The target is MazG nucleotide pyrophosphohydrolase.

Target sequence: MSRVSEFNDEYGLELDPERRMLDLESETGELAKELLEASDYGTREVETTPELVAEFGDVYYALLSLAAECGIDPEGSLEASLAKYRERLDASGSAGSS

Starting binder sequence: MTPNERLIQAIKAKRKQLYQVVAAMMDQDDTDPNSPLGRRGLALKAELRAMLAQLDEGKAKAITTAAVEGMISFFDRWTAKR

Backbone model:
Amino acid sequence: MSRVSEFNDEYGLELDPERRMLDLESETGELAKELLEASDYGTREVETTPELVAEFGDVYYALLSLAAECGIDPEGSLEASLAKYRERLDASGSAGSS
Amino acid sequence: MTPNERLIQAIKAKRKQLYQVVAAMMDQDDTDPNSPLGRRGLALKAELRAMLAQLDEGKAKAITTAAVEGMISFFDRWTAKR
Repeated sequence: MSRVSEFNDEYGLELDPERRMLDLESETGELAKELLEASDYGTREVETTPELVAEFGDVYYALLSLAAECGIDPEGSLEASLAKYRERLDASGSAGSS
Repeated sequence: MTPNERLIQAIKAKRKQLYQVVAAMMDQDDTDPNSPLGRRGLALKAELRAMLAQLDEGKAKAITTAAVEGMISFFDRWTAKR
């Protein structure tokens, strides 16, 4: 059981996967806003602000909560995606780029 | 704060209202776009798109549009259930 799953169980914060996904959409929108503010609305390089870091944590919590409700292993899922991306990049390196 | 930045803040606030409508619809198992909540969601969707059209072209518009369209897509998918 992940730390997030244990936290949600302890505090009675279980939600259906659809509600977890809705919350994740909400938090990614907040992250987008914090990113804009951290780059002065795109006029300069992103600076890592405390607000951006905090919102990243909220997104991460929401994503891990969704994984827990769906019975997804987040580490295993990530490793599978990285393997897929690596294969695509190797295939498209010098010969397959567009 | 510029007019464009103020608009982005207003879009964020309205996007949150759409989130609240969808959350309420889910809590009530309401998938009807013509229910009172569904009609409010449709109005918020139209308002958000009108506001997005007013943004200056650039990175801020692209990022803001992606965030708004994600929430709109969730609303659309929820109300498309049979």

All structures and binding effects described here are computed predictions rather than experimental measurements.

## Mutant 1: E5P and G70D

With E5P in helix 1 and G70D in helix 3, the binder scores below the starting sequence. Originally, E5 rests against target Y41 near D40, and G70 grazes target E25. The mutant cannot be placed reliably. Proline may disturb the helix, or aspartate may repel E25, but the effects cannot be separated.

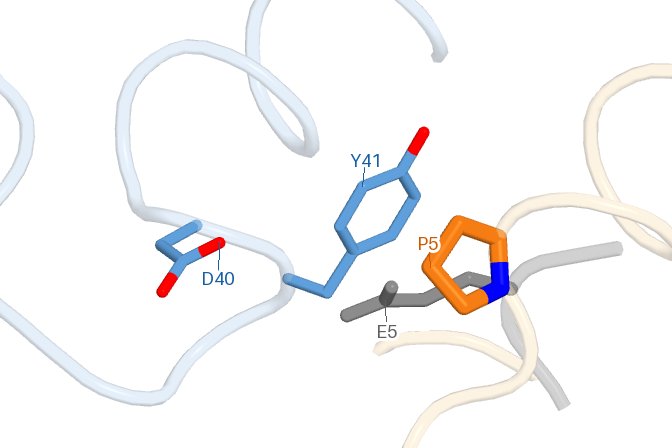
E5P beside target D40 and Y41, with the old side chain gray, the new one orange and target residues blue. Only one of the repeated predictions is pictured each time, with dashes for its possible hydrogen bonds; some don't hold up in repeat predictions, and the text doesn't count them.

## Mutant 2: A67E

A67E, in helix 3, is predicted to bind worse than the parent sequence. The alanine just reaches target G29 and A32, and the glutamate yields no dependable model of the complex. A long, charged side chain probably fits poorly so close to the target helix.

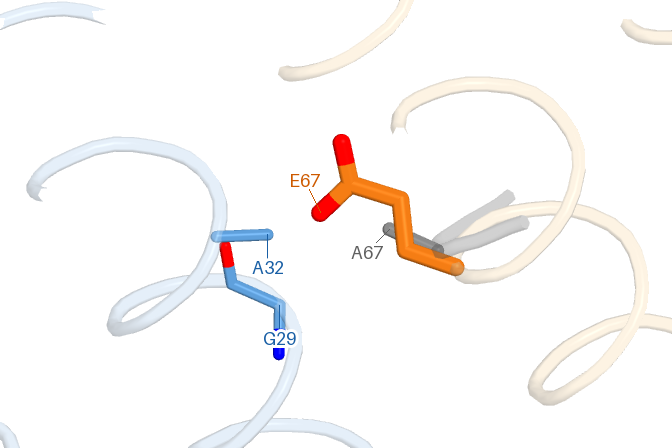
A67E opposite target G29 and A32.

## Mutant 3: T64I and G70Y

The helix 3 pair T64I and G70Y underperforms in silico. In the parent sequence, T64 brushes target L36 and G70 brushes target E25. Larger side chains might crowd these spots, but the mutant's placement is too uncertain to show this.

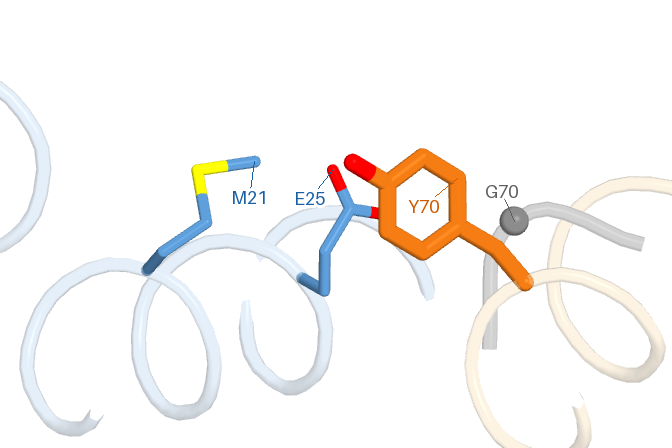
G70Y with target M21 and E25.

## Mutant 4: K12R and D27S

Combining K12R and D27S in helix 1 leaves the prediction about the same, and neither is kept. Arginine behaves like the lysine, pairing with target E30 while lying against the similarly charged K33. Serine gives up the salt bridge from D27 to target R19, which suggests that this bridge is dispensable.

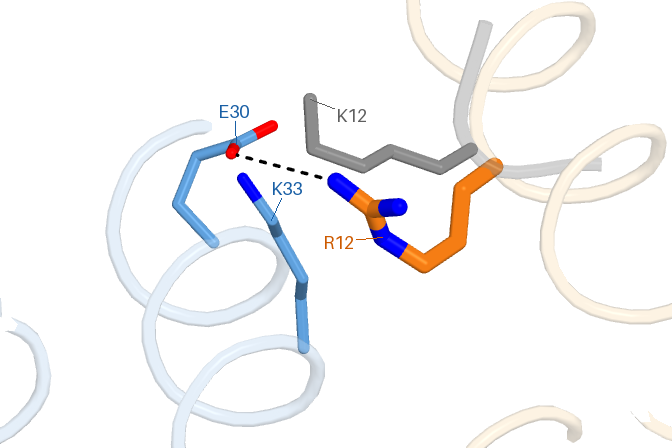
K12R with target E30 and K33.

## Mutant 5: K59Y

K59Y, in helix 3, scores above the parent sequence and is carried forward. The lysine hardly reaches target G42, whereas tyrosine settles against both that loop residue and target L36. Its ring plausibly covers this nonpolar patch better than a flexible, charged chain. Farther along the helix, binder F74 gains contact with target E25.

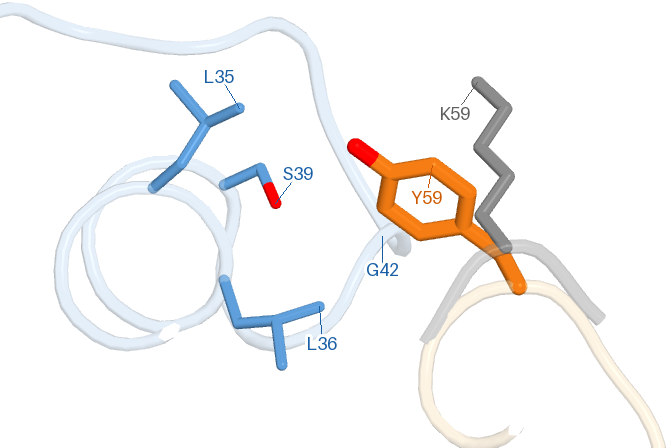
K59Y among target L35, L36, S39 and G42.

## Mutant 6: E5Q

E5Q scores level with the parent sequence, which now carries Y59, and is not retained. Glutamine preserves the packing against target Y41 and removes a negative charge near target D40. That repulsion apparently costs little.

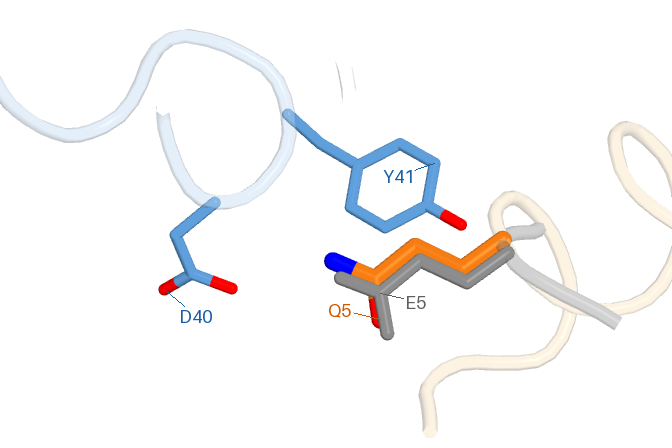
E5Q beside target D40 and Y41.

## Mutant 7: R15H and V22I

The calculation is indifferent to R15H with V22I, both in helix 1, so the parent sequence stands. R15 hydrogen-bonds to the backbone of target E25 and S26, while the shorter histidine only skims S26 and G29. Isoleucine meets target L22 as valine does, and binder F74 loses contact with target E25. Either the lost interactions matter little or isoleucine offsets them.

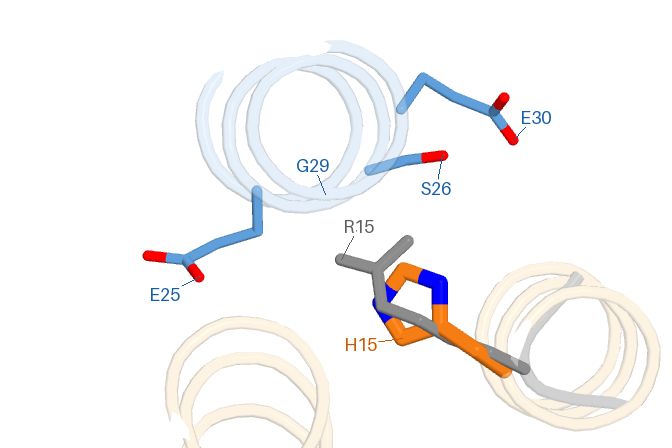
R15H facing target E25, S26, G29 and E30.

## Mutant 8: D32N

D32N, in a binder loop, is predicted to bind about equally well and is set aside. Neither side chain makes lasting contact with the target, consistent with this charge being unimportant.

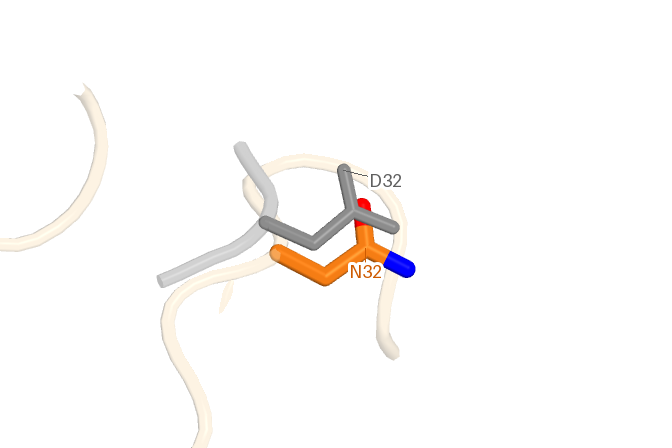
D32N, with no target residue near enough to draw.

## Mutant 9: Q20E

Q20E in helix 1 makes no appreciable difference in silico and is not adopted. Neither glutamine nor glutamate engages the target steadily. The contact between binder F74 and target E25 disappears again, seemingly without cost.

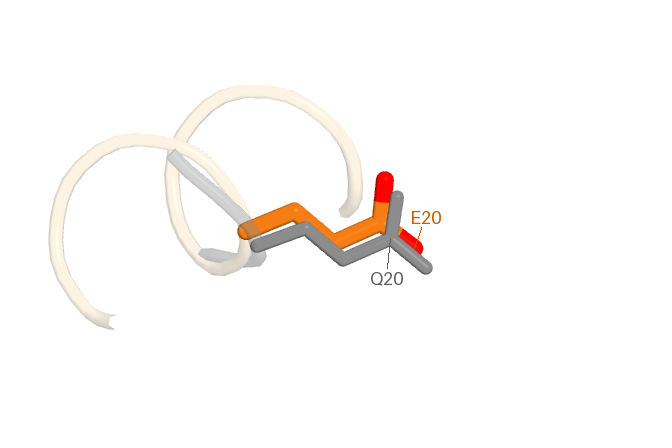
Q20E, with no target residue within drawing distance.

## Mutant 10: R15Q and K81R

R15Q together with K81R, at the end of helix 3, roughly matches the parent sequence, which stays in place. Glutamine forfeits the backbone hydrogen bonds to target E25 and S26 and merely grazes G29, while R81 maintains the lysine's salt bridge to target E18. Binder F74 loses target E25, and the charge of binder K12 is no longer close to target K33. R15 again looks replaceable.

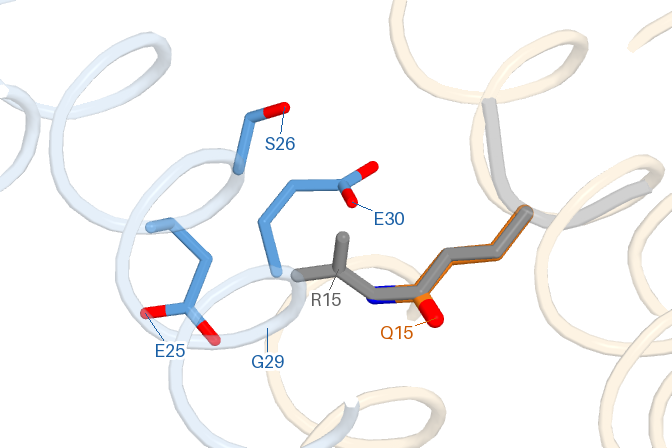
R15Q facing target E25, S26, G29 and E30.

## Mutant 11: A67Q

A67Q scores far below the parent sequence. Alanine lightly touches target E25 and G29, and with glutamine no trustworthy arrangement emerges. Since neutral glutamine and charged glutamate are both disfavored, size is a likelier cause than charge.

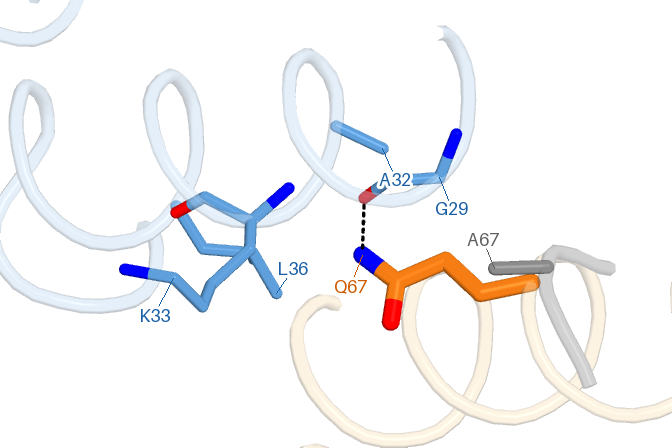
A67Q with target G29, A32, K33 and L36.

## Mutant 12: K12F and V22T

The helix 1 substitutions K12F and V22T are predicted to bind far better, and both enter the parent sequence. Phenylalanine sacrifices the salt bridge to target E30, but stays against target K33 without placing a positive charge beside it. An aromatic ring may suit the hydrocarbon stem of that lysine. Threonine, similar in shape to valine, keeps the contact with target L22, while binder I63 loses target A32. Position 12 offers the readier explanation, but the gain belongs to the pair.

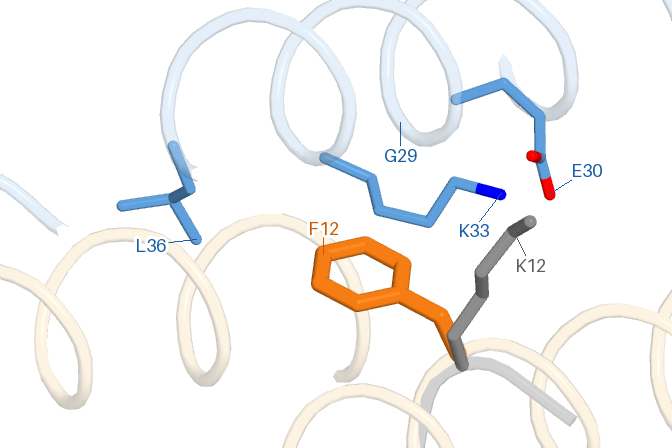
K12F with target G29, E30, K33 and L36.

## Mutant 13: G70F

G70F underperforms the new parent sequence in silico. The ring lies against target E25, which glycine scarcely reaches, and binder F12 picks up target L36, so the contacts alone do not explain the loss. Together with the earlier aspartate and tyrosine mutants, this suggests that added bulk beside E25 is poorly accommodated.

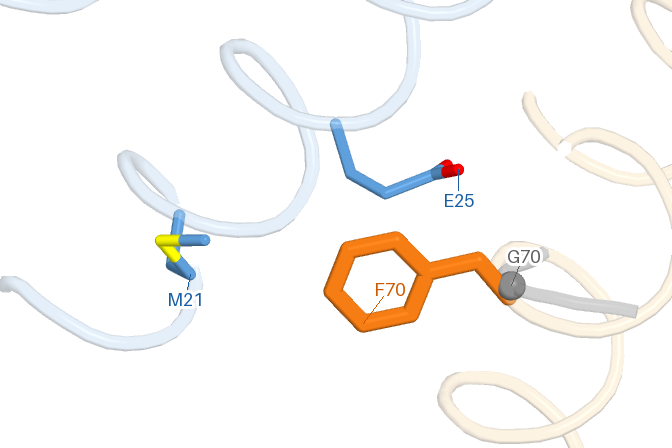
G70F with target M21 and E25.

## Mutant 14: Y19F and A67L

Y19F in helix 1 with A67L in helix 3 is strongly disfavored by the calculation. F19 still covers target L22, D23 and S26, but lacks the hydroxyl that hydrogen-bonds to D23. Leucine presses on target G29 and A32, where alanine only brushes the helix. Binder F12 gains target L36, while binder R15 and I63 lose their packing against target G29 and L36, respectively. Leucine may wedge the helices apart, in keeping with the other substitutions at 67, though the missing hydrogen bond could also contribute.

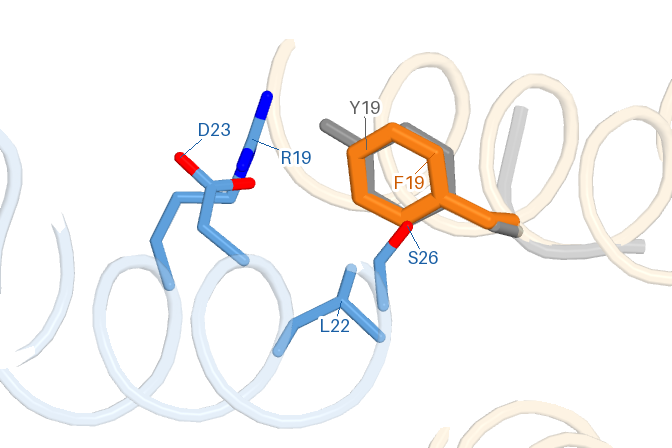
Y19F with target R19, L22, D23 and S26.

## Mutant 15: E5Q and Q20D

Pairing E5Q with Q20D scores on a par with the parent sequence, and neither is carried forward. Q5 again stays against target Y41 while relieving the like charge near D40, and position 20 remains disengaged. A salt bridge from binder R15 to target E25 is lost without evident penalty.

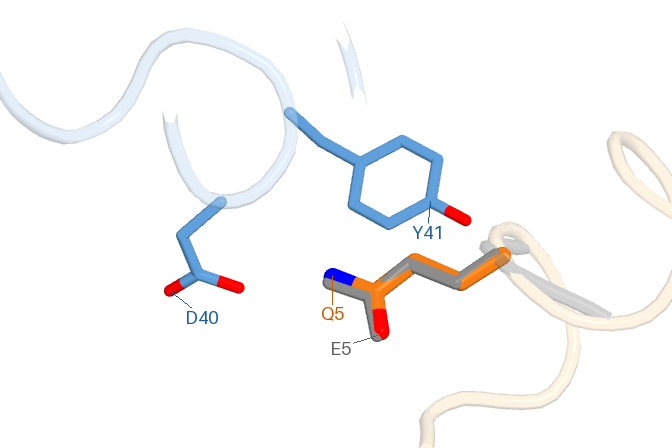
E5Q next to target D40 and Y41.

## Mutant 16: F12K and T22I

F12K with T22I is predicted to bind far worse. Lysine restores the salt bridge to target E30 along with the like charge beside target K33, and binder R15 loses its packing against target G29. Isoleucine, like threonine, contacts target L22. The result fits a preference for phenylalanine at 12, but because T22 is removed too, a contribution from threonine remains possible.

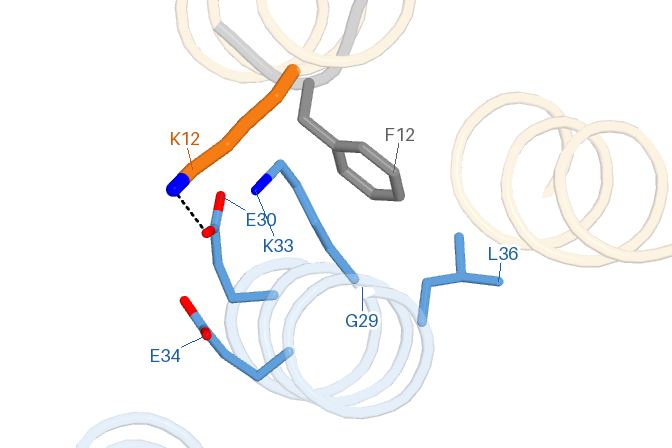
F12K with target G29, E30, K33, E34 and L36.

## What the predictions favor

The best design is mutant 12, which carries K12F, V22T and K59Y. It scores far above the starting sequence, and its interface is modelled with confidence.

Final binder sequence: MTPNERLIQAIFAKRKQLYQVTAAMMDQDDTDPNSPLGRRGLALKAELRAMLAQLDEGYAKAITTAAVEGMISFFDRWTAKR

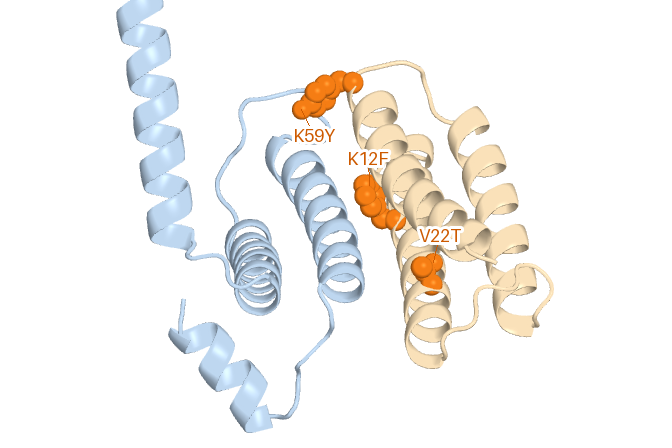
The final complex, with the target pale blue, the binder pale orange and side chains changed from the start as orange spheres.

The predictions favor a binder that lays helices 1 and 3 along the target from E18 to G42. On helix 1, they prefer aromatic F12 against target K33 combined with small, polar T22 against target L22. Binder Y19 packs on the target helix and hydrogen-bonds to D23, so it is prudent to keep. On helix 3, tyrosine is preferred to lysine at 59, covering target L36 and G42.

Other modelled contacts remain untested by substitution. Binder M26, M71 and F74 form a hydrophobic cluster around target L22, while binder I8 and A60 meet target Y41. Binder I63 rests on target L36, W78 on target E18, and Q9 hydrogen-bonds to target E37.

Charge pairing seems less decisive than fit: mutants lacking R15 or D27 hold level, as do those with Q5, R81 or altered charge at binder positions 20 and 32. The calculations argue against enlarging binder A67 or G70, and, less certainly, against proline at 5. Where helix 3 passes close to target E25, G29 and A32, they favor keeping these residues small.